User: My target is the insertion element IS150 protein InsJ-like helix-turn-helix domain-containing protein, possibly just one domain of it.

Target sequence: MSEATRTRTHAPEVRQRAVEILQEGVGHRALAAELGIPQATARQWARAYAVGGADAVLNAGSHHHTYSYDVKLAVVKDRLENGLTVREAMIKHKIPSESSVKAWCRQYRESGEAALVDKPRGRKPRVKKAE

Starting 94-residue minibinder: MFDLELFLEFLKEAFEDEGFEAEYSKVKMFFEIVYEDFQEEFAEADEERQVQLFFHNVEEFLEDFLYSQGFTEEEYEIVKRLFRRAKRRFRRAQ

The predicted pose of the binder on its target:
């Protein structure tokens, strides 16, 4: 079962082509159309690109970013109180993961700021400032 | 859209069998966020294709998400294994 499934994966060459297109200033809808990928995927890559350039697209998952409670709270407050969009909050706080920002906001809405503490394993991520 | 609830049921069982159930809710949330993102763009795709693209997208972004939630590399490797187990059960149930 290799024929149809493999032609739609996000292979390294697809990511490289995405970076080339994004360098031209193309929006995510045109990116999706040109590559034949879902708009949601293209949006996530375009937002990652705006945060961390080509490396954020080509090497997603290899950076292993962790974030302090203070950073997560600042992101959430910017989203929910200061009117920033997801994209704006990602760029301002240098968060390449759209899903992370969305998750922190969901956690905060459902359970308040205590939900942003990393609790189940007793570990707290070290403070990482974008400075 | 494909049956995300069935997949999540298999995923929950895998987490419970491994003794990792305390971590399930954060992982479930990730799958829900990704699923919501695909709602408009995949409405016309058949279910087999929806499943392929959805799981590939999950695999693309899962690691960064888990680190942002405080998972360690060892915990990520566990989640990756449990995810693959649930995915296999789900595809066989199709």
């Amino acid at each position: 079962m290799s024929e149809a499934t493999r032609t739609r994966t996000h292979a390294p060459e697809v990511r490289q082509r995405a970076v080339e297109i994004l360098q031209e200033g193309v929006g995510h809808r045109a990116l999706a159309a040109e590559l034949g990928i879902p708009q949601a995927t293209a949006r996530q890559w375009a937002r990652a690109y705006a945060v961390g350039g080509a490396d954020a697209v080509l090497n997603a998952g290899s950076h292993h970013h962790t974030y302090s409670y203070d950073v997560k709270l600042a992101v959430v407050k910017d989203r929910l109180e200061n009117g920033l969009t997801v994209r704006e909050a990602m760029i301002k706080h240098k968060i390449p993961s759209e899903s992370s920002v969305k998750a922190w906001c969901r956690q905060y809405r459902e359970s308040g700021e205590a939900a942003l503490v990393d609790k189940p394993r007793g570990r707290k991520p070290r403070v990482k400032k974008a400075e | 859209m494909f049956d995300l609830e069935l997949f999540l049921e298999f995923l929950k069982e895998a987490f419970e069998d491994e003794g990792f159930e305390a971590e399930y809710s954060k992982v479930k949330m990730f799958f829900e966020i990704v699923y919501e993102d695909f709602q408009e763009e995949f409405a016309e795709a058949d279910e087999e294709r929806q499943v392929q693209l959805f799981f590939h997208n999950v695999e693309e972004f899962l690691e960064d998400f888990l680190y942002s939630q405080g998972f360690t590399e060892e915990e990520y490797e566990i989640v990756k294994r449990l995810f693959r187990r649930a995915k296999r059960r789900f595809r066989r149930a199709q």

How does this design sit on the target?

Advisor: Mainly through its second and third helices. On helix 2, Ile33 rests against target Lys102 and Ala103, while Glu32 and Asp37 pair with basic side chains. On helix 3, Glu60 and Phe61 meet target Trp45, and Glu63 and Tyr67 reach a target loop at His64. All structures and outcomes here are computed predictions, not measurements. Each trial changes the template, meaning the best binder so far.

User: In the binder, His56 touches target Thr9 and His10, Phe65 touches target Ser99 and Ala103, and Glu75 pairs with target Arg121. Does H56R+F65H+E75W retain, exceed or fall short of the template's binding?

Advisor: It is predicted to fall far short. No reliable pose emerges, and the effects of the three changes cannot be separated.

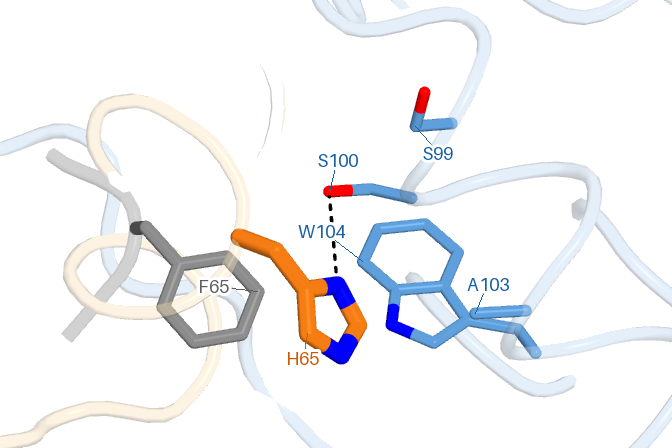
F65H, with the old side chain gray, the new one orange, and target Ser99, Ser100, Ala103 and Trp104 blue. Each close-up shows one of several predicted models, with close polar atoms joined by dashes; the discussion ignores those that don't recur across predictions.

User: Binder Asn57 hydrogen-bonds to target Thr41. Which way does affinity move with N57R?

Advisor: Sharply downward, in the prediction. Arginine finds no lasting partner, and the binder shifts, separating its Asp37 from target Arg43. A long, positive side chain probably fits poorly here.

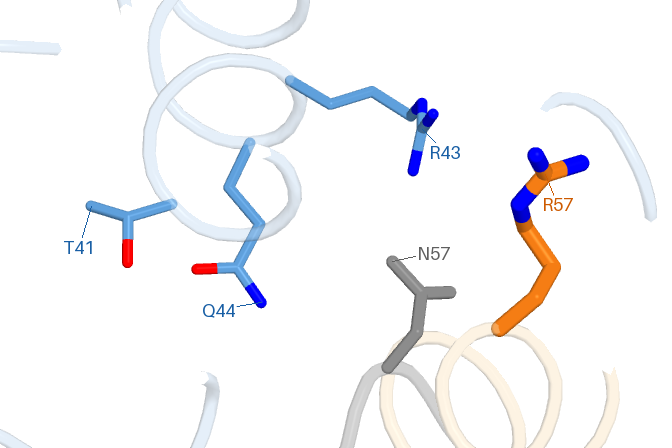
N57R beside target Thr41, Arg43 and Gln44.

User: Binder Gln69 hydrogen-bonds to target Gln107. How does Q69L look?

Advisor: Poor; predicted binding deteriorates. Leucine only grazes target Trp104, Gln107 and Asp118, apparently too little to repay the lost bond.

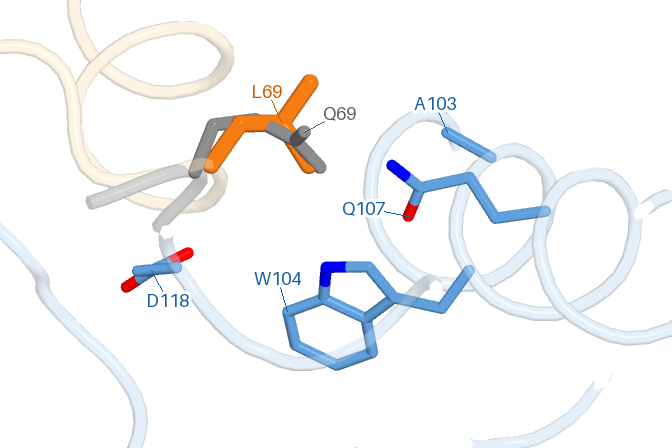
Q69L near target Trp104, Gln107 and Asp118.

User: Binder Tyr67 lies against target His64. With Y67Q as the only difference, would binding stay the same?

Advisor: No, it is expected to decrease. Glutamine still reaches that histidine, but binder Glu63 loses its hold on it. The aromatic ring may help position the loop.

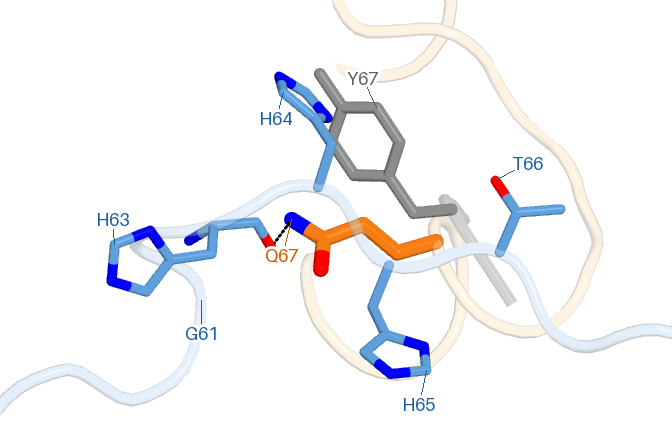
Y67Q beside target His63, His64 and His65.

User: Binder Glu36 brushes target Arg106, Glu60 bonds to target Arg15 and Trp45, and Gln69 to target Gln107. How does E36W+E60I+Q69L change affinity?

Advisor: It probably lowers it greatly, with no dependable pose predicted. Q69L is already unfavorable alone, and losing Glu60's polar bonds may compound that.

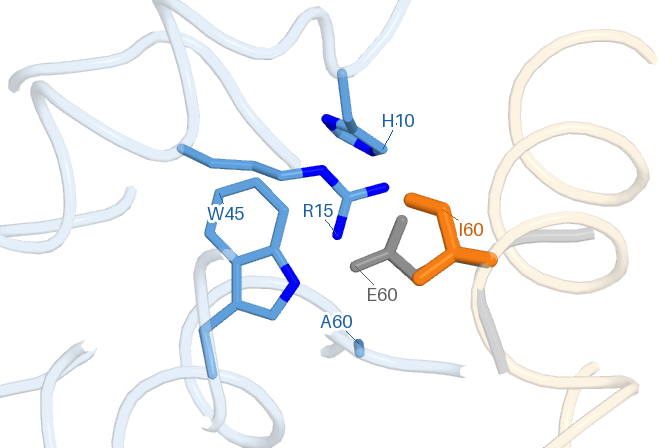
E60I, overlaid on the template's pose, near target Arg15 and Trp45.

User: Binder Glu32 forms a salt bridge with target Arg106. Does E32W match, beat or trail the template?

Advisor: It trails badly in predicted binding, and its placement is uncertain. Lost charge pairing, added bulk or both could be responsible.

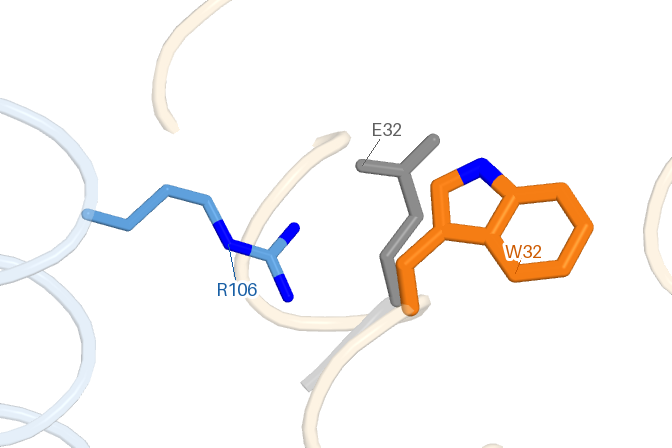
E32W, overlaid on the template's pose, beside target Arg106.

User: Binder Glu36 skims target Arg106, Glu41 meets target Gln39 and Ala40, and Glu63 bonds to target His64. Where does E36Q+E41Q+E63K take affinity?

Advisor: Far downward, by prediction, leaving no convincing pose. Removing acids and adding lysine plausibly suits this basic target poorly, though no single change can be blamed.

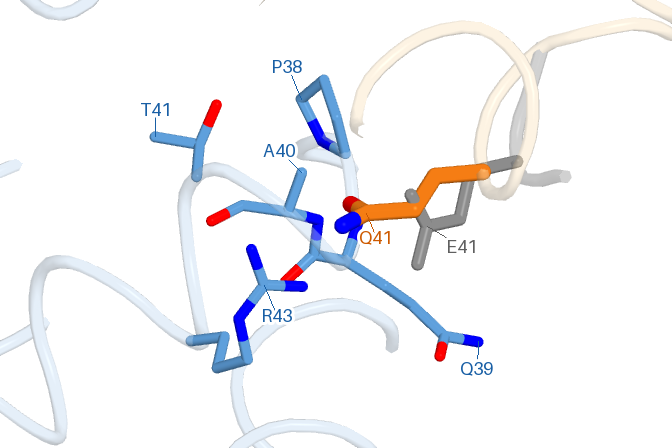
E41Q, overlaid on the template's pose, near target Gln39 and Ala40.

User: Binder Glu23 pairs with target Arg121, Phe38 covers target Pro38 and Ala40, and Tyr67 meets target His64. How does E23K+F38R+Y67Q look?

Advisor: Very poor; modelled binding drops steeply and no clear arrangement emerges. Extra positive charge may add to the cost of Y67Q.

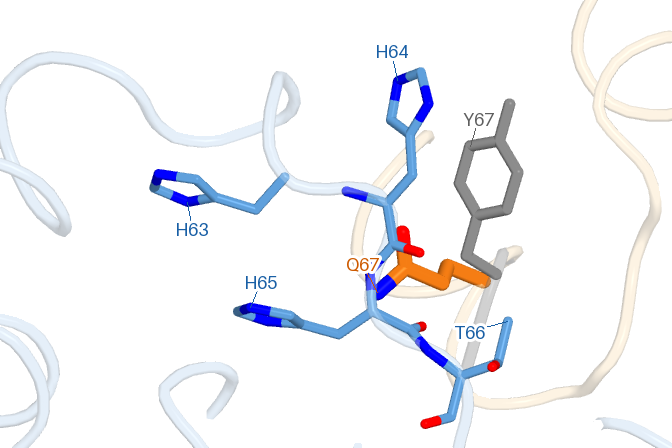
Y67Q, overlaid on the template's pose, beside target His64 and His65.

User: Binder Phe38 touches target Pro38 and Ala40, while Glu59 has no regular partner. Would binding remain the same with F38A+E59D?

Advisor: No, it is predicted to increase, making this the template. Ala38 makes no lasting contact, Asp59 touches target Arg8, and the binder shifts, bringing its His56 against target Pro38. Removing the ring may allow better seating, but neither change is tested alone.

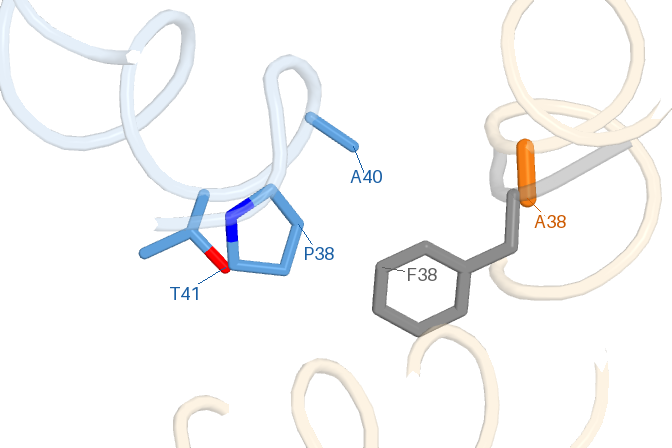
F38A near target Pro38, Ala40 and Thr41.

User: Binder Ser68 touches target Tyr67 and hydrogen-bonds to target Ser100. What does S68A do to affinity?

Advisor: It raises predicted affinity and is carried forward. Alanine stays against target Tyr67, and its backbone bonds to that of target His65. A small side chain seems sufficient here, even without a hydroxyl.

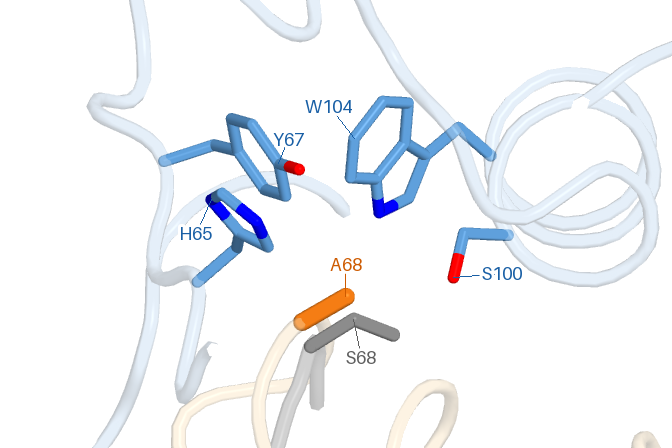
S68A among target His65, Tyr67 and Ser100.

User: Binder His56 now bonds to target His10 and touches target Pro38. Does H56I retain, exceed or fall short of the template's binding?

Advisor: It exceeds it in the prediction and joins the template. Isoleucine gives up the histidine contact but keeps the proline, whose nonpolar ring probably suits a hydrophobic neighbor.

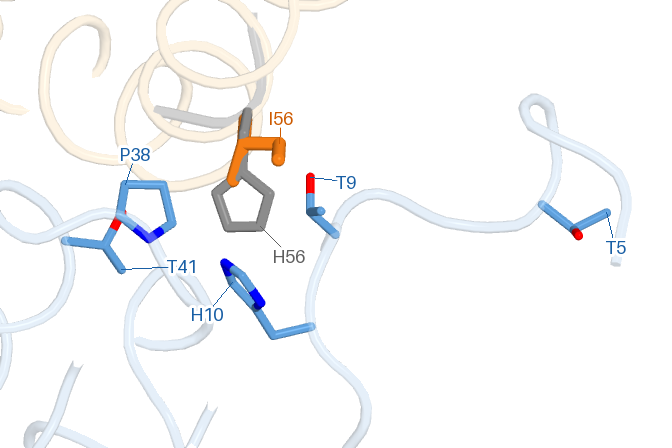
H56I near target His10 and Pro38.

User: Binder Tyr67 now both leans on and hydrogen-bonds to target His64. Which way does affinity move with Y67D?

Advisor: Steeply downward, as computed, with no trustworthy pose. Like glutamine, aspartate lacks the ring, and its shorter reach or its charge may explain the greater loss.

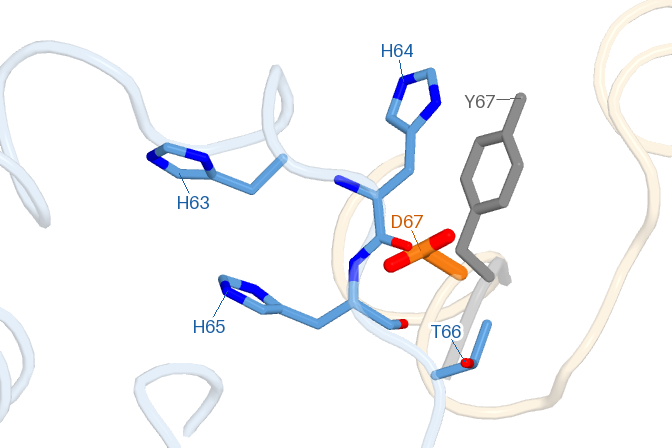
Y67D, overlaid on the template's pose, beside target His63 and His64.

User: Binder Glu60 forms a salt bridge with target Arg15, hydrogen-bonds to target Trp45 and touches target His10. How does E60D look?

Advisor: Very poor; predicted binding deteriorates greatly. Aspartate bonds instead to target Thr9, His10 and Thr41. It keeps the charge but seems too short to reach the arginine and tryptophan.

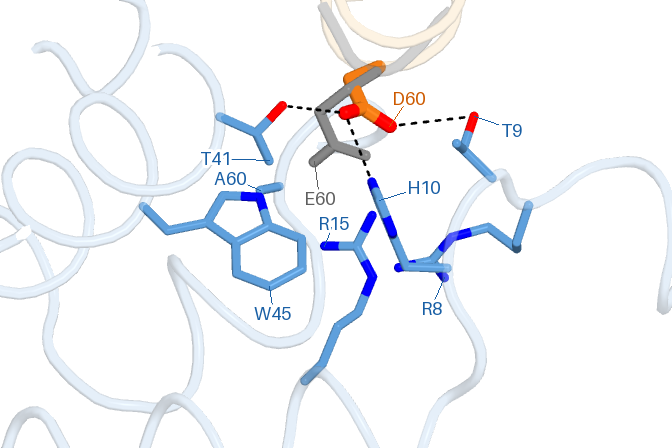
E60D among target Thr9, His10, Arg15, Thr41 and Trp45.

User: Binder Lys26 only grazes target Gln107, Val117 and Lys119. With K26A alone, would binding stay the same?

Advisor: Yes, about the same in the prediction, so the template keeps lysine. Alanine has no consistent partner, suggesting this position contributes little.

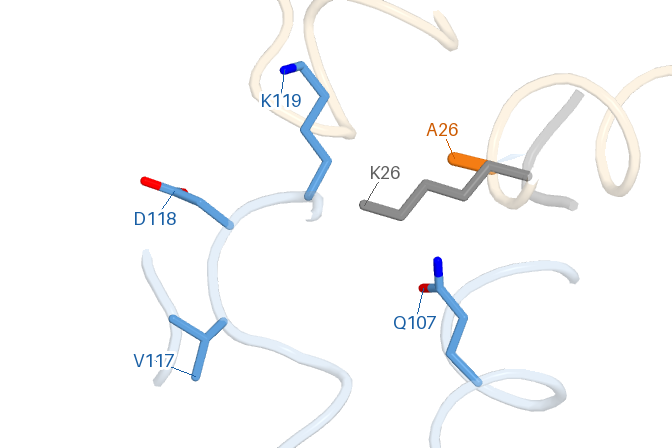
K26A near target Gln107, Val117 and Lys119.

User: Binder Ile33 nestles against target Lys102 and Ala103. How does I33T change affinity?

Advisor: It probably lowers it severely, and the predicted placement becomes unreliable. Smaller, more polar threonine likely covers the alanine and the lysine's hydrocarbon stem poorly.

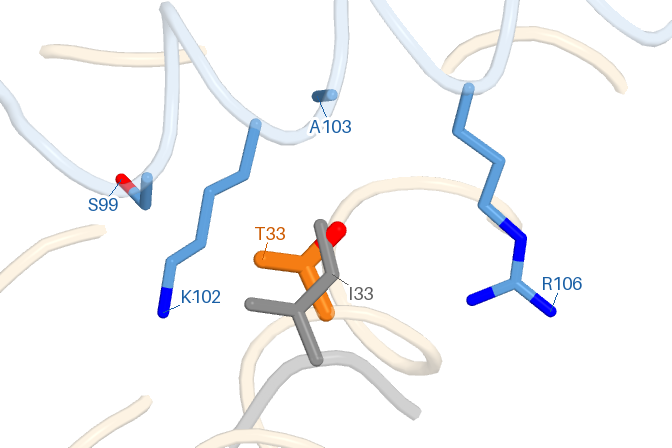
I33T, overlaid on the template's pose, beside target Lys102 and Ala103.

User: Binder Asp64 now just brushes target Gly61. Does D64P match, beat or trail the template?

Advisor: It trails in modelled binding. Proline scarcely reaches target Ala60 and, lacking a backbone amide hydrogen, may disturb helix 3.

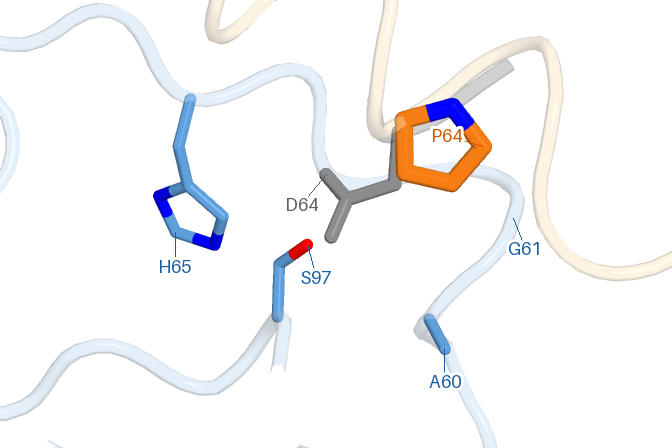
D64P near target Ala60 and Gly61.

User: Binder Ala22 has no stable contact, Met29 lies on target Ala103, Arg106 and Gln107, and Asp64 skims target Gly61. Where does A22N+M29I+D64E take affinity?

Advisor: Upward, by prediction, and all three enter the template. Asn22 remains unengaged, and Ile29 keeps target Ala103 and Gln107. Glu64 hydrogen-bonds to target Ser97 and the Gly61 backbone and touches target His63. Its longer reach is a plausible explanation, but the trial does not isolate it.

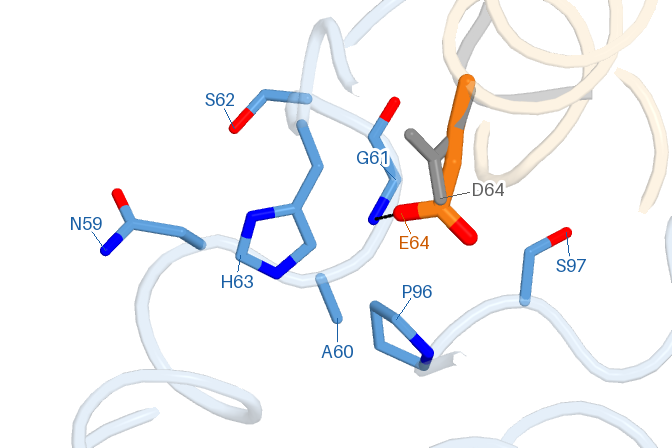
D64E among target Gly61, His63 and Ser97.

User: Binder Glu32 pairs with target Arg106, Asp37 with target Arg43 and Lys102, and Glu63 bonds to target His64. How does E32I+D37M+E63D look?

Advisor: Very poor; computed binding falls sharply, without a credible pose. Losing helix 2's salt bridges is a likely cause, though shortening Glu63 may also matter.

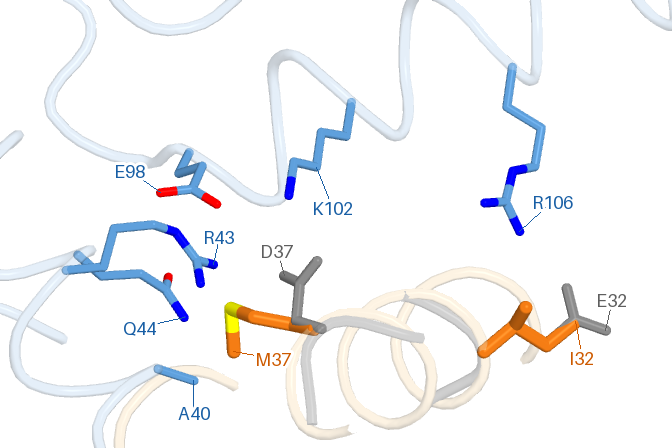
D37M and E32I, overlaid on the template's pose, near target Arg43, Lys102 and Arg106.

User: Binder Glu60 still holds target Arg15 and Trp45. Would binding remain the same with E60A?

Advisor: No, it is expected to decrease. Alanine only brushes target His10, Arg15 and Thr41, and binder Glu64 loses its bond to target Ser97. The loss is milder than with aspartate, perhaps because alanine removes the original bonds without forming competing ones.

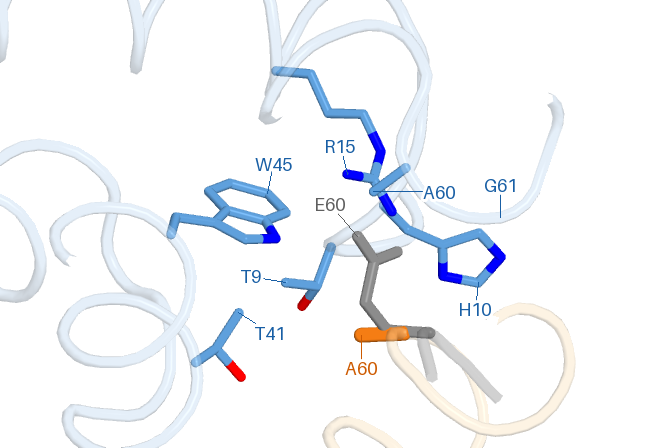
E60A near target His10, Arg15, Thr41 and Trp45.

User: Which design comes out best, and what does this target want from a binder?

Advisor: The best carries A22N+M29I+F38A+H56I+E59D+D64E+S68A. It has a confidently modelled interface and is predicted to bind far better than the start.

Final sequence: MFDLELFLEFLKEAFEDEGFENEYSKVKIFFEIVYEDAQEEFAEADEERQVQLFFINVDEFLEEFLYAQGFTEEEYEIVKRLFRRAKRRFRRAQ

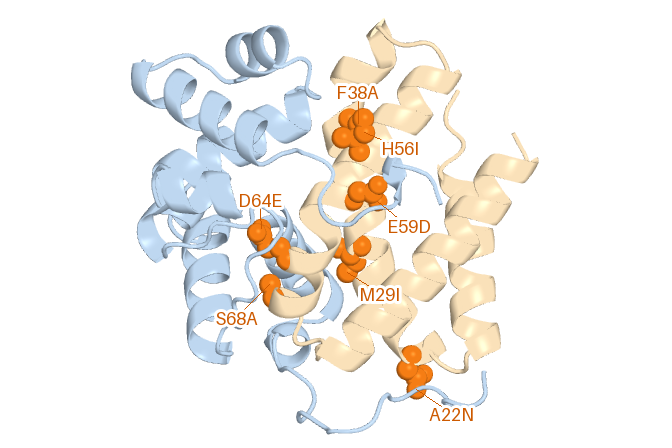
The final complex, with the target pale blue, the binder pale orange and side chains that differ from the start as orange spheres.

The predictions favor well-placed acids around hydrophobic contacts. On binder helix 2, that means nonpolar Ile33 against target Lys102 and Ala103, Glu32 facing target Arg106, and probably Asp37 facing target Arg43 and Lys102.

On helix 3, they favor a full-length glutamate at 60 for target Arg15 and Trp45, an aromatic ring at 67 for target His64, and the amides Asn57 and Gln69 for target Thr41 and Gln107. Hydrophobic Ile56 and small Ala68 each help, whereas Ala38, Asp59, Ile29 and Glu64 are supported only in combinations.

They disfavor shortening Glu60, putting proline at 64, making position 33 polar and replacing bonded polar side chains with hydrophobic ones. Added positive charge also looks risky: every variant that introduces arginine or lysine is predicted to bind far worse, although only N57R tests this alone.